# Mutational analysis of a minibinder against a RimJ/RimL-family N-acetyltransferase

Target, a Microbacteriaceae protein N-acetyltransferase of the RimJ/RimL family, possibly a single domain of it: MAYPLITERLSIAPLAGADAAAFARYRQEPGVALYQSWSADFSEAAALSIVAGQPAGDLPGPGQWLQLGVHFRNGGRLLGDVAVHRLSEQPDTFELGVTFAGEHQGRGYATESMLALLGFLFDVHGAHRVLAHCDARNGAVAAVLRKAGLQQESRQVEADWFKGEWTTLDTYALLGREWPRGAARG

Starting binder, 64 residues: MEEIAAGDSVERDGYQYTLVRDGDRYVVFAVPSDSRDREPKEVPAVLRDVREVNGVLVFIIEIL

This is the structural model for those sequences.
Amino acid sequence: MAYPLITERLSIAPLAGADAAAFARYRQEPGVALYQSWSADFSEAAALSIVAGQPAGDLPGPGQWLQLGVHFRNGGRLLGDVAVHRLSEQPDTFELGVTFAGEHQGRGYATESMLALLGFLFDVHGAHRVLAHCDARNGAVAAVLRKAGLQQESRQVEADWFKGEWTTLDTYALLGREWPRGAARG
Amino acid sequence: MEEIAAGDSVERDGYQYTLVRDGDRYVVFAVPSDSRDREPKEVPAVLRDVREVNGVLVFIIEIL
């Protein structure tokens, strides 16, 4: 098993049952839920269902999601999570999502986590393409994606009916051949 | 009818179902497999039987 992924400050590994209470707690923050697919009444039982539904192994299977918890390197509290989705229709293509508790935002943790995941996907697993979607109004996530090296490929103006309104959806992506190492040597 | 161990999942008809203990009861959550809406939703289900397989309880659940 390749987990945990260790960075300068962080330890990243599949979300576990012990994380469920903290995971549910920050998902309940209205500011955290604003642009995300869940509602602020997200329960600990729902968090445990995500843990129970996690695929085994280092990567999700086609169409599956793997939820990774982000902790301080020294075994501290859960700070946030990264979701990894393997697309079912396109080989070696992954979508990433990031969510951090409000008190842990603005500290570079999301960017640090993204860079670790890109290294894992491109350098270790030879991914072809990584993408992420964000609401065009979500400047914080867009900044994280750009700092991680993803480039905006599209903007679909008012094309996404989301939480009772028409929203603009931006797509960011990075190809394996564009990753700095090109070291997807195998 | 689905067979699910507690804390485990099964995929059927475009949904992933998980069985979770919530206090003193078991509940079933569903997530569409191919949707951007990944919030698990509790679904009504009926427990039809329970078996023990290799020391693990397996629940026979009818999703309503």
């Amino acid at each position: 098993m390749a987990y945990p992924l260790i960075t300068e400050r962080l330890s990243i590994a599949p979300l576990a049952g012990a994380d469920a209470a903290a995971f549910a707690r920050y998902r309940q923050e209205p500011g955290v839920a604003l642009y995300q697919s869940w509602s602020a009444d997200f329960s600990e039982a729902a968090a445990l269902s995500i843990v129970a539904g996690q695929p085994a192994g280092d990567l999700p299977g086609p169409g599956q999601w793997l939820q990774l918890g982000v902790h301080f390197r020294n075994g501290g509290r859960l700070l946030g999570d990264v979701a990894v989705h393997r697309l079912s229709e396109q080989p070696d293509t992954f979508e990433l999502g990031v969510t951090f508790a409000g008190e842990h935002q603005g500290r570079g943790y999301a960017t640090e986590s993204m860079l670790a995941l890109l290294g894992f996907l491109f350098d270790v697993h030879g991914a072809h393409r990584v993408l992420a979607h964000c609401d065009a109004r979500n400047g914080a996530v867009a900044a994280v994606l750009r700092k991680a090296g993803l480039q905006q490929e599209s903007r679909q103006v008012e094309a996404d009916w989301f939480k009772g309104e028409w929203t603009t959806l931006d797509t960011y992506a990075l190809l394996g051949r564009e990753w700095p190492r090109g070291a997807a040597r195998g | 009818m689905e067979e699910i161990a507690a804390g485990d999942s099964v995929e059927r008809d475009g949904y992933q179902y998980t069985l979770v203990r919530d206090g003193d009861r078991y509940v079933v959550f569903a997530v569409p497999s191919d949707s951007r809406d990944r919030e698990p939703k509790e679904v009504p289900a009926v427990l039809r039987d329970v078996r023990e397989v290799n020391g693990v309880l397996v629940f026979i659940i009818e999703i309503l």

The site spanned a helical stretch of the target from A45 to G53, strand residues including G63, Q64, W65 and D160, and nearby loops. The starting binder laid its sheet against the helix through Q16, T18, V20, D22 and F29, while a loop bearing R36, R38, E39 and P40 reached across the neighboring surface. All structures and effects on binding described here were computed, not measured. Mutations refer to the binder, and each variant was built on the running best.

## The binder loop and the target strands

The interaction made by the V31R+D37R variant was predicted to gain strength over the starting design. In the binder loop, D37 had only grazed target S37, whereas R37 formed a salt bridge with target D160 and lay against F162. On the adjoining strand, V31 had made no steady contact, and R31 just reached target I50 and Q67. Binder E11 also gained a hydrogen bond to target Q64, and binder E39 exchanged its bond to target S39 for one to S37 and a salt bridge with R27. A positive charge near D160 was a plausible source of the gain, although the mutations were not separated. Both were carried forward.

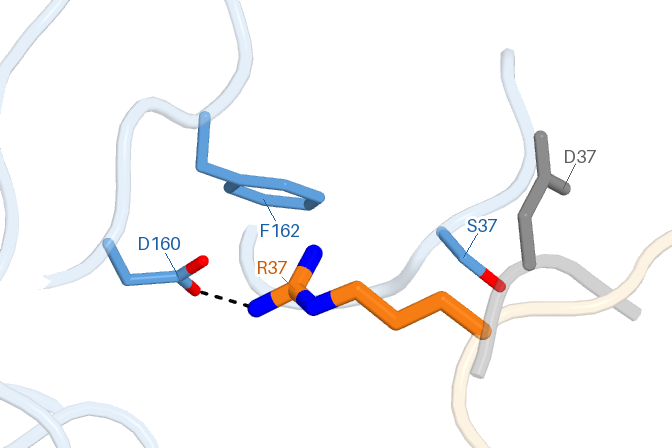
D37R beside target S37, D160 and F162, with the old side chain in gray, the new one in orange and target residues in blue. Each close-up shows one of several predicted models, with close polar atoms joined by dashes; some don't hold up in repeat predictions, and the text doesn't count them.

Predicted binding by the S33L variant resembled that of the running best. Binder S33 had brushed target G63 and Q64, and leucine only brushed G63, so the larger side chain apparently found little to bury itself against. Serine was retained.

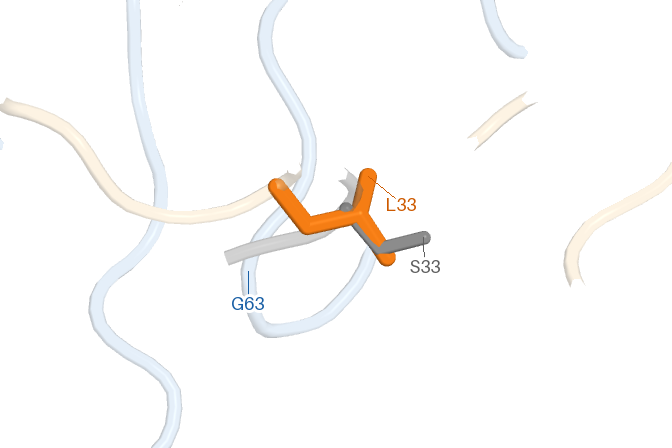
S33L beside target G63.

When D34L was introduced, predicted affinity fell sharply. Binder D34 had rested against target G63 and hydrogen-bonded to S88, a bond that a leucine side chain cannot make. The variant could not be placed on the target with confidence, so its contacts were unknown, and it was discarded.

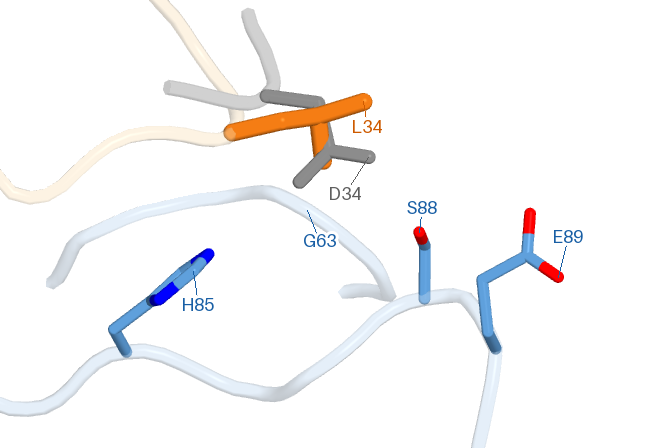
D34L with target G63, H85, S88 and E89.

Compared with the running best, the binder carrying R38P showed a gain in predicted affinity. Proline kept the contact with target W65 that arginine had made. Nearby, binder D34 gained a backbone-to-backbone hydrogen bond with target G63, and binder R37 settled against target S37. Because proline restricts the backbone, it may have held the loop in a shape that suited this surface. R38P was carried forward.

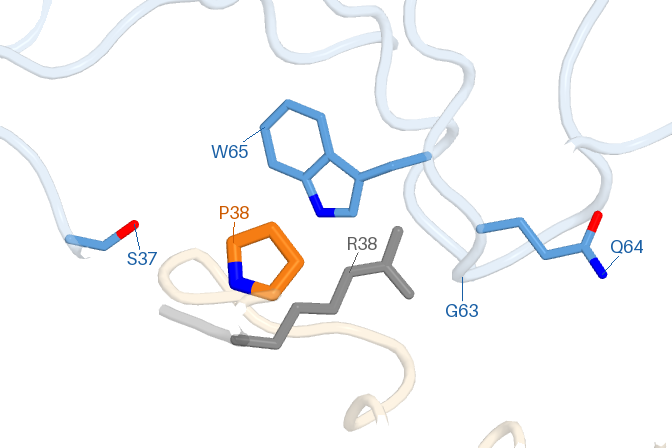
R38P with target S37, G63, Q64 and W65.

## The target helix and its surroundings

The G7A+Q16Y+S33D variant formed a weaker modelled interaction than the running best. Binder Q16 had lain against target G53 and hydrogen-bonded to its backbone, whereas tyrosine gave up both contacts and leaned on target Q64. Binder A7 grazed target A52 as glycine had, and binder D33 made only slight contact with target P62, G63 and Q64. The lost hydrogen bond was a likely cost, but no mutation was isolated and none was kept.

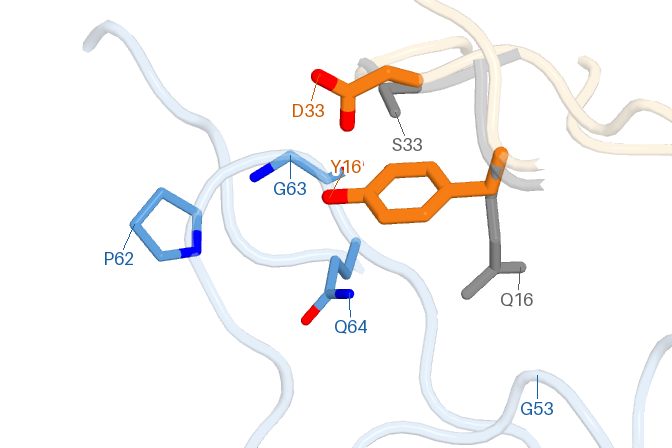
Q16Y and S33D with target G53, P62, G63 and Q64.

Predicted binding by the P40K variant trailed far behind that of the running best. Binder P40 had sat against A46 and I50 on the target helix, and the lysine variant yielded no reliable bound structure. A long, charged side chain probably suited this nonpolar patch poorly, and the loop may also have lost useful rigidity. Proline stayed.

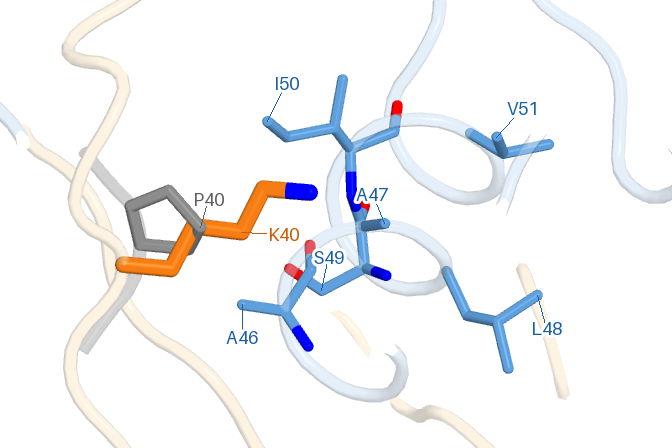
P40K, laid onto the earlier design's pose, with target A46, A47, L48, S49, I50 and V51.

## Along the binder loop and its flanks

When S33L was introduced again, now alongside P38, predicted affinity rose. Binder S33 had only skimmed target G63, but leucine now fitted against it, and binder R36 gained contact with target L169. Since the same mutation had been neutral before R38P, the proline may have positioned the loop so that leucine could reach the surface. S33L was carried forward.

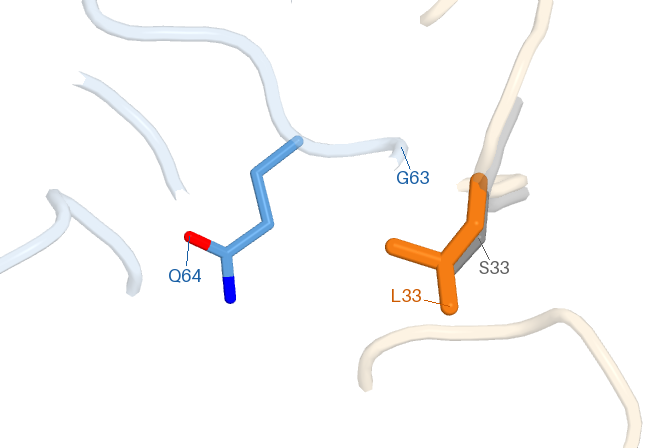
S33L with target G63 and Q64.

Relative to the running best, the binder carrying G7M+S9T+R37Q showed a loss of predicted affinity. Binder Q37 still lay against target S37 and F162 but lacked arginine's salt bridge with D160. Binder M7 made fuller contact with target A52 than glycine had, while T9, like serine, only grazed target A52 and G53. The missing charge was the most apparent explanation, though it was not tested alone. The variant was dropped.

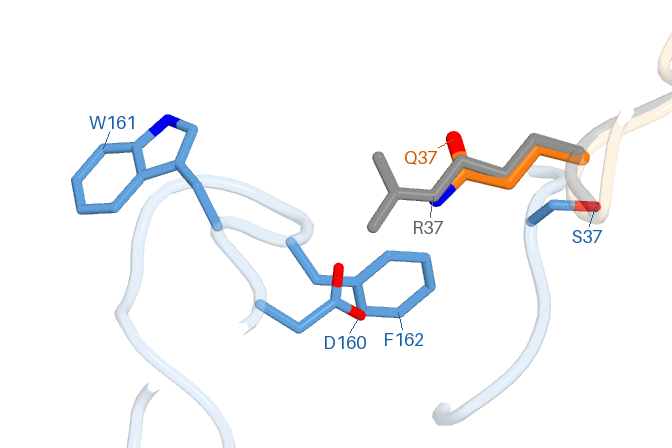
R37Q with target S37, D160, W161 and F162.

The interaction made by the E39F variant was computed to lose strength against the running best. Binder E39 had formed a salt bridge with target R27 and a hydrogen bond to S37, besides touching W38. Phenylalanine nestled against target W38 and F42 but could make neither polar interaction. Aromatic contact apparently did not make up for them, and glutamate was retained.

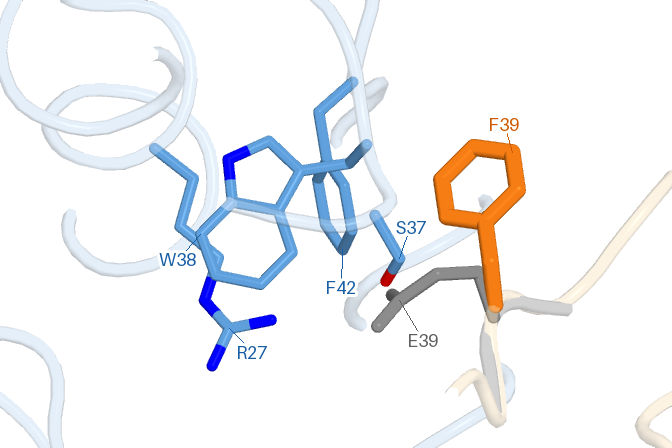
E39F with target R27, S37, W38 and F42.

Predicted binding by the S9A+V46E variant was similar to that of the running best. Binder position 9 remained at the fringe of target A52 and G53, and binder position 46 made no steady contact as valine or glutamate. This fitted the peripheral location of both, and the running best was unchanged.

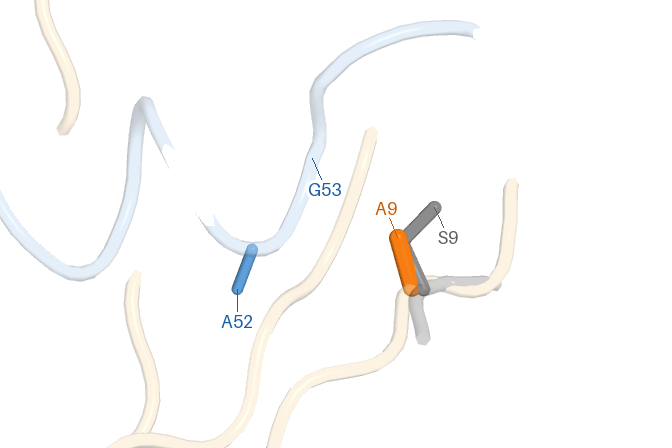
S9A with target A52 and G53.

With L33H+S35Y in the binder, predicted affinity dropped steeply. Histidine kept leucine's contact with target G63 and added a hydrogen bond to its backbone and contact with Q64. However, binder S35 had made a backbone hydrogen bond to target W65, which tyrosine only grazed, and binder R31 lost contact with target I50. The bulky ring may have displaced the loop, although histidine could not be ruled out as a cause. Neither mutation was kept.

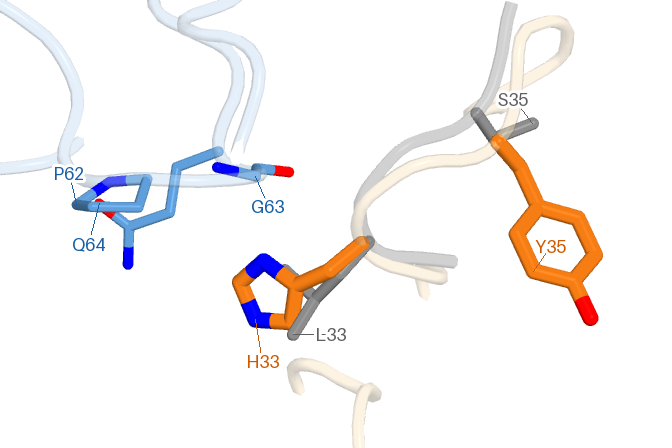
L33H and S35Y with target P62, G63 and Q64.

Against the running best, the binder carrying D34G showed lower predicted affinity. Glycine preserved the backbone pairing with target G63 but lost the hydrogen bonds that aspartate had made to the side chain and backbone of target S88. This suggested that the carboxylate itself contributed, and D34 stayed.

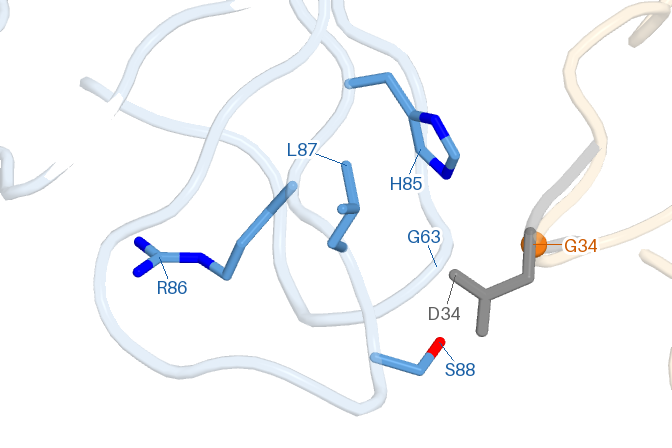
D34G with target G63, H85, R86, L87 and S88.

The D34E variant also made a weaker modelled interaction than the running best. Glutamate kept the charge, the backbone pairing with target G63 and a hydrogen bond to target S88. It missed the backbone of S88, however, and binder R36 lost contact with target L169. Together with the leucine and glycine results, this pointed to a need for a carboxylate of aspartate's length, which was retained.

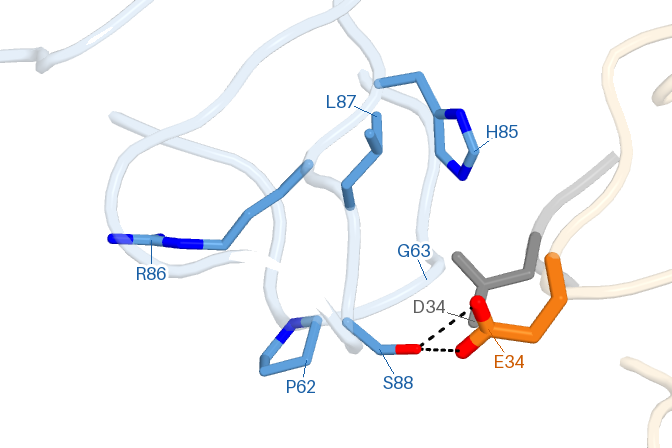
D34E with target P62, G63, H85, R86, L87 and S88.

Predicted binding by the R37P variant fell well short of that of the running best. Proline gave up the salt bridge with target D160 and the contact with F162, and only skimmed target S37 and W65. Binder S35 also lost its backbone bond to target W65, and binder R31 its contact with target I50. Unlike its neighbor at position 38, this proline seemed to distort the loop, besides removing a charge. Arginine stayed.

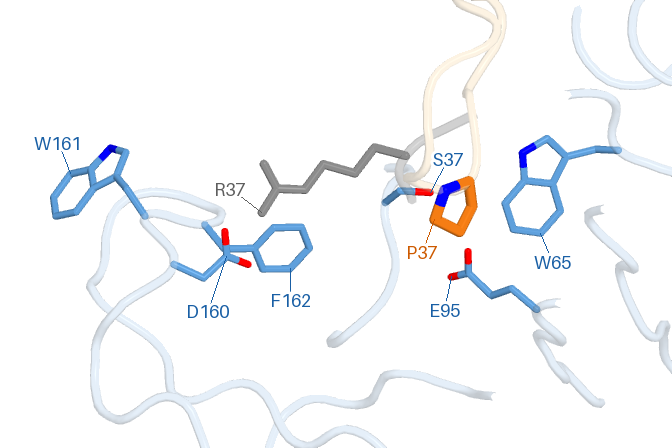
R37P with target S37, W65, E95, D160, W161 and F162.

## The edge of the interface

When D8G+S9A+I61V was introduced, predicted affinity increased. Binder position 8 grazed target A52 both before and after, position 9 did likewise at target A52 and G53, and position 61 had no steady target contact. The contacts did not explain the gain. S9A had earlier been neutral in combination with V46E, but none of these mutations was tested alone. All were carried forward.

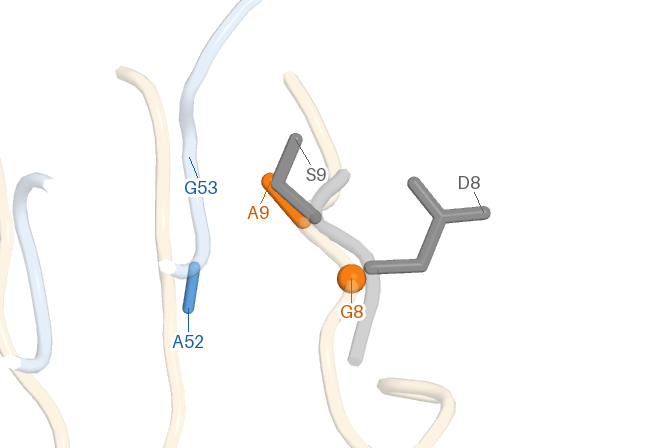
S9A and D8G with target A52 and G53.

## The complex and its requirements

That last variant was the best overall. It carried D8G+S9A+V31R+S33L+D37R+R38P+I61V, had a confidently modelled interface and was predicted to bind far better than the starting design.

Final binder: MEEIAAGGAVERDGYQYTLVRDGDRYVVFARPLDSRRPEPKEVPAVLRDVREVNGVLVFIVEIL

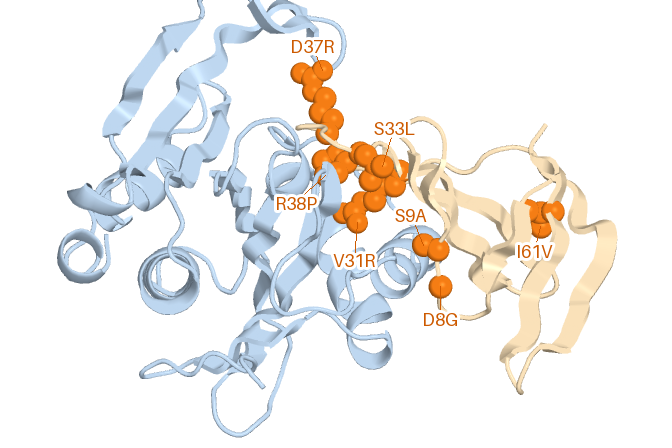
The whole final complex, with the target in pale blue, the binder in pale orange and side chains that differ from the start as orange spheres.

The predictions favored a sheet covering the target helix, with binder V20 and F29 against the surface around target A45 and S49, Q16 bonded to the backbone of target G53, and R31 reaching target I50 and Q67. Of these, V20 and F29 were never varied.

The clearest preferences lay in the binder loop. It needed aspartate at position 34 for target S88, arginine at 37 for target D160 and F162, and glutamate at 39 for target R27 and S37. Proline was favored at 38 against target W65 and at 40 against target A46 and I50, and leucine at 33 helped once P38 was present. Binder S35 bonded to target W65 through the backbone, and the unvaried R36 also paired with target D160.

The predictions argued against replacing the loop's polar anchors with nonpolar residues, lengthening or removing the side chain at 34, and placing proline at 37 or lysine at 40. Tyrosine at 16 or 35 and glutamine at 37 also appeared unfavorable, although each was seen only alongside other mutations.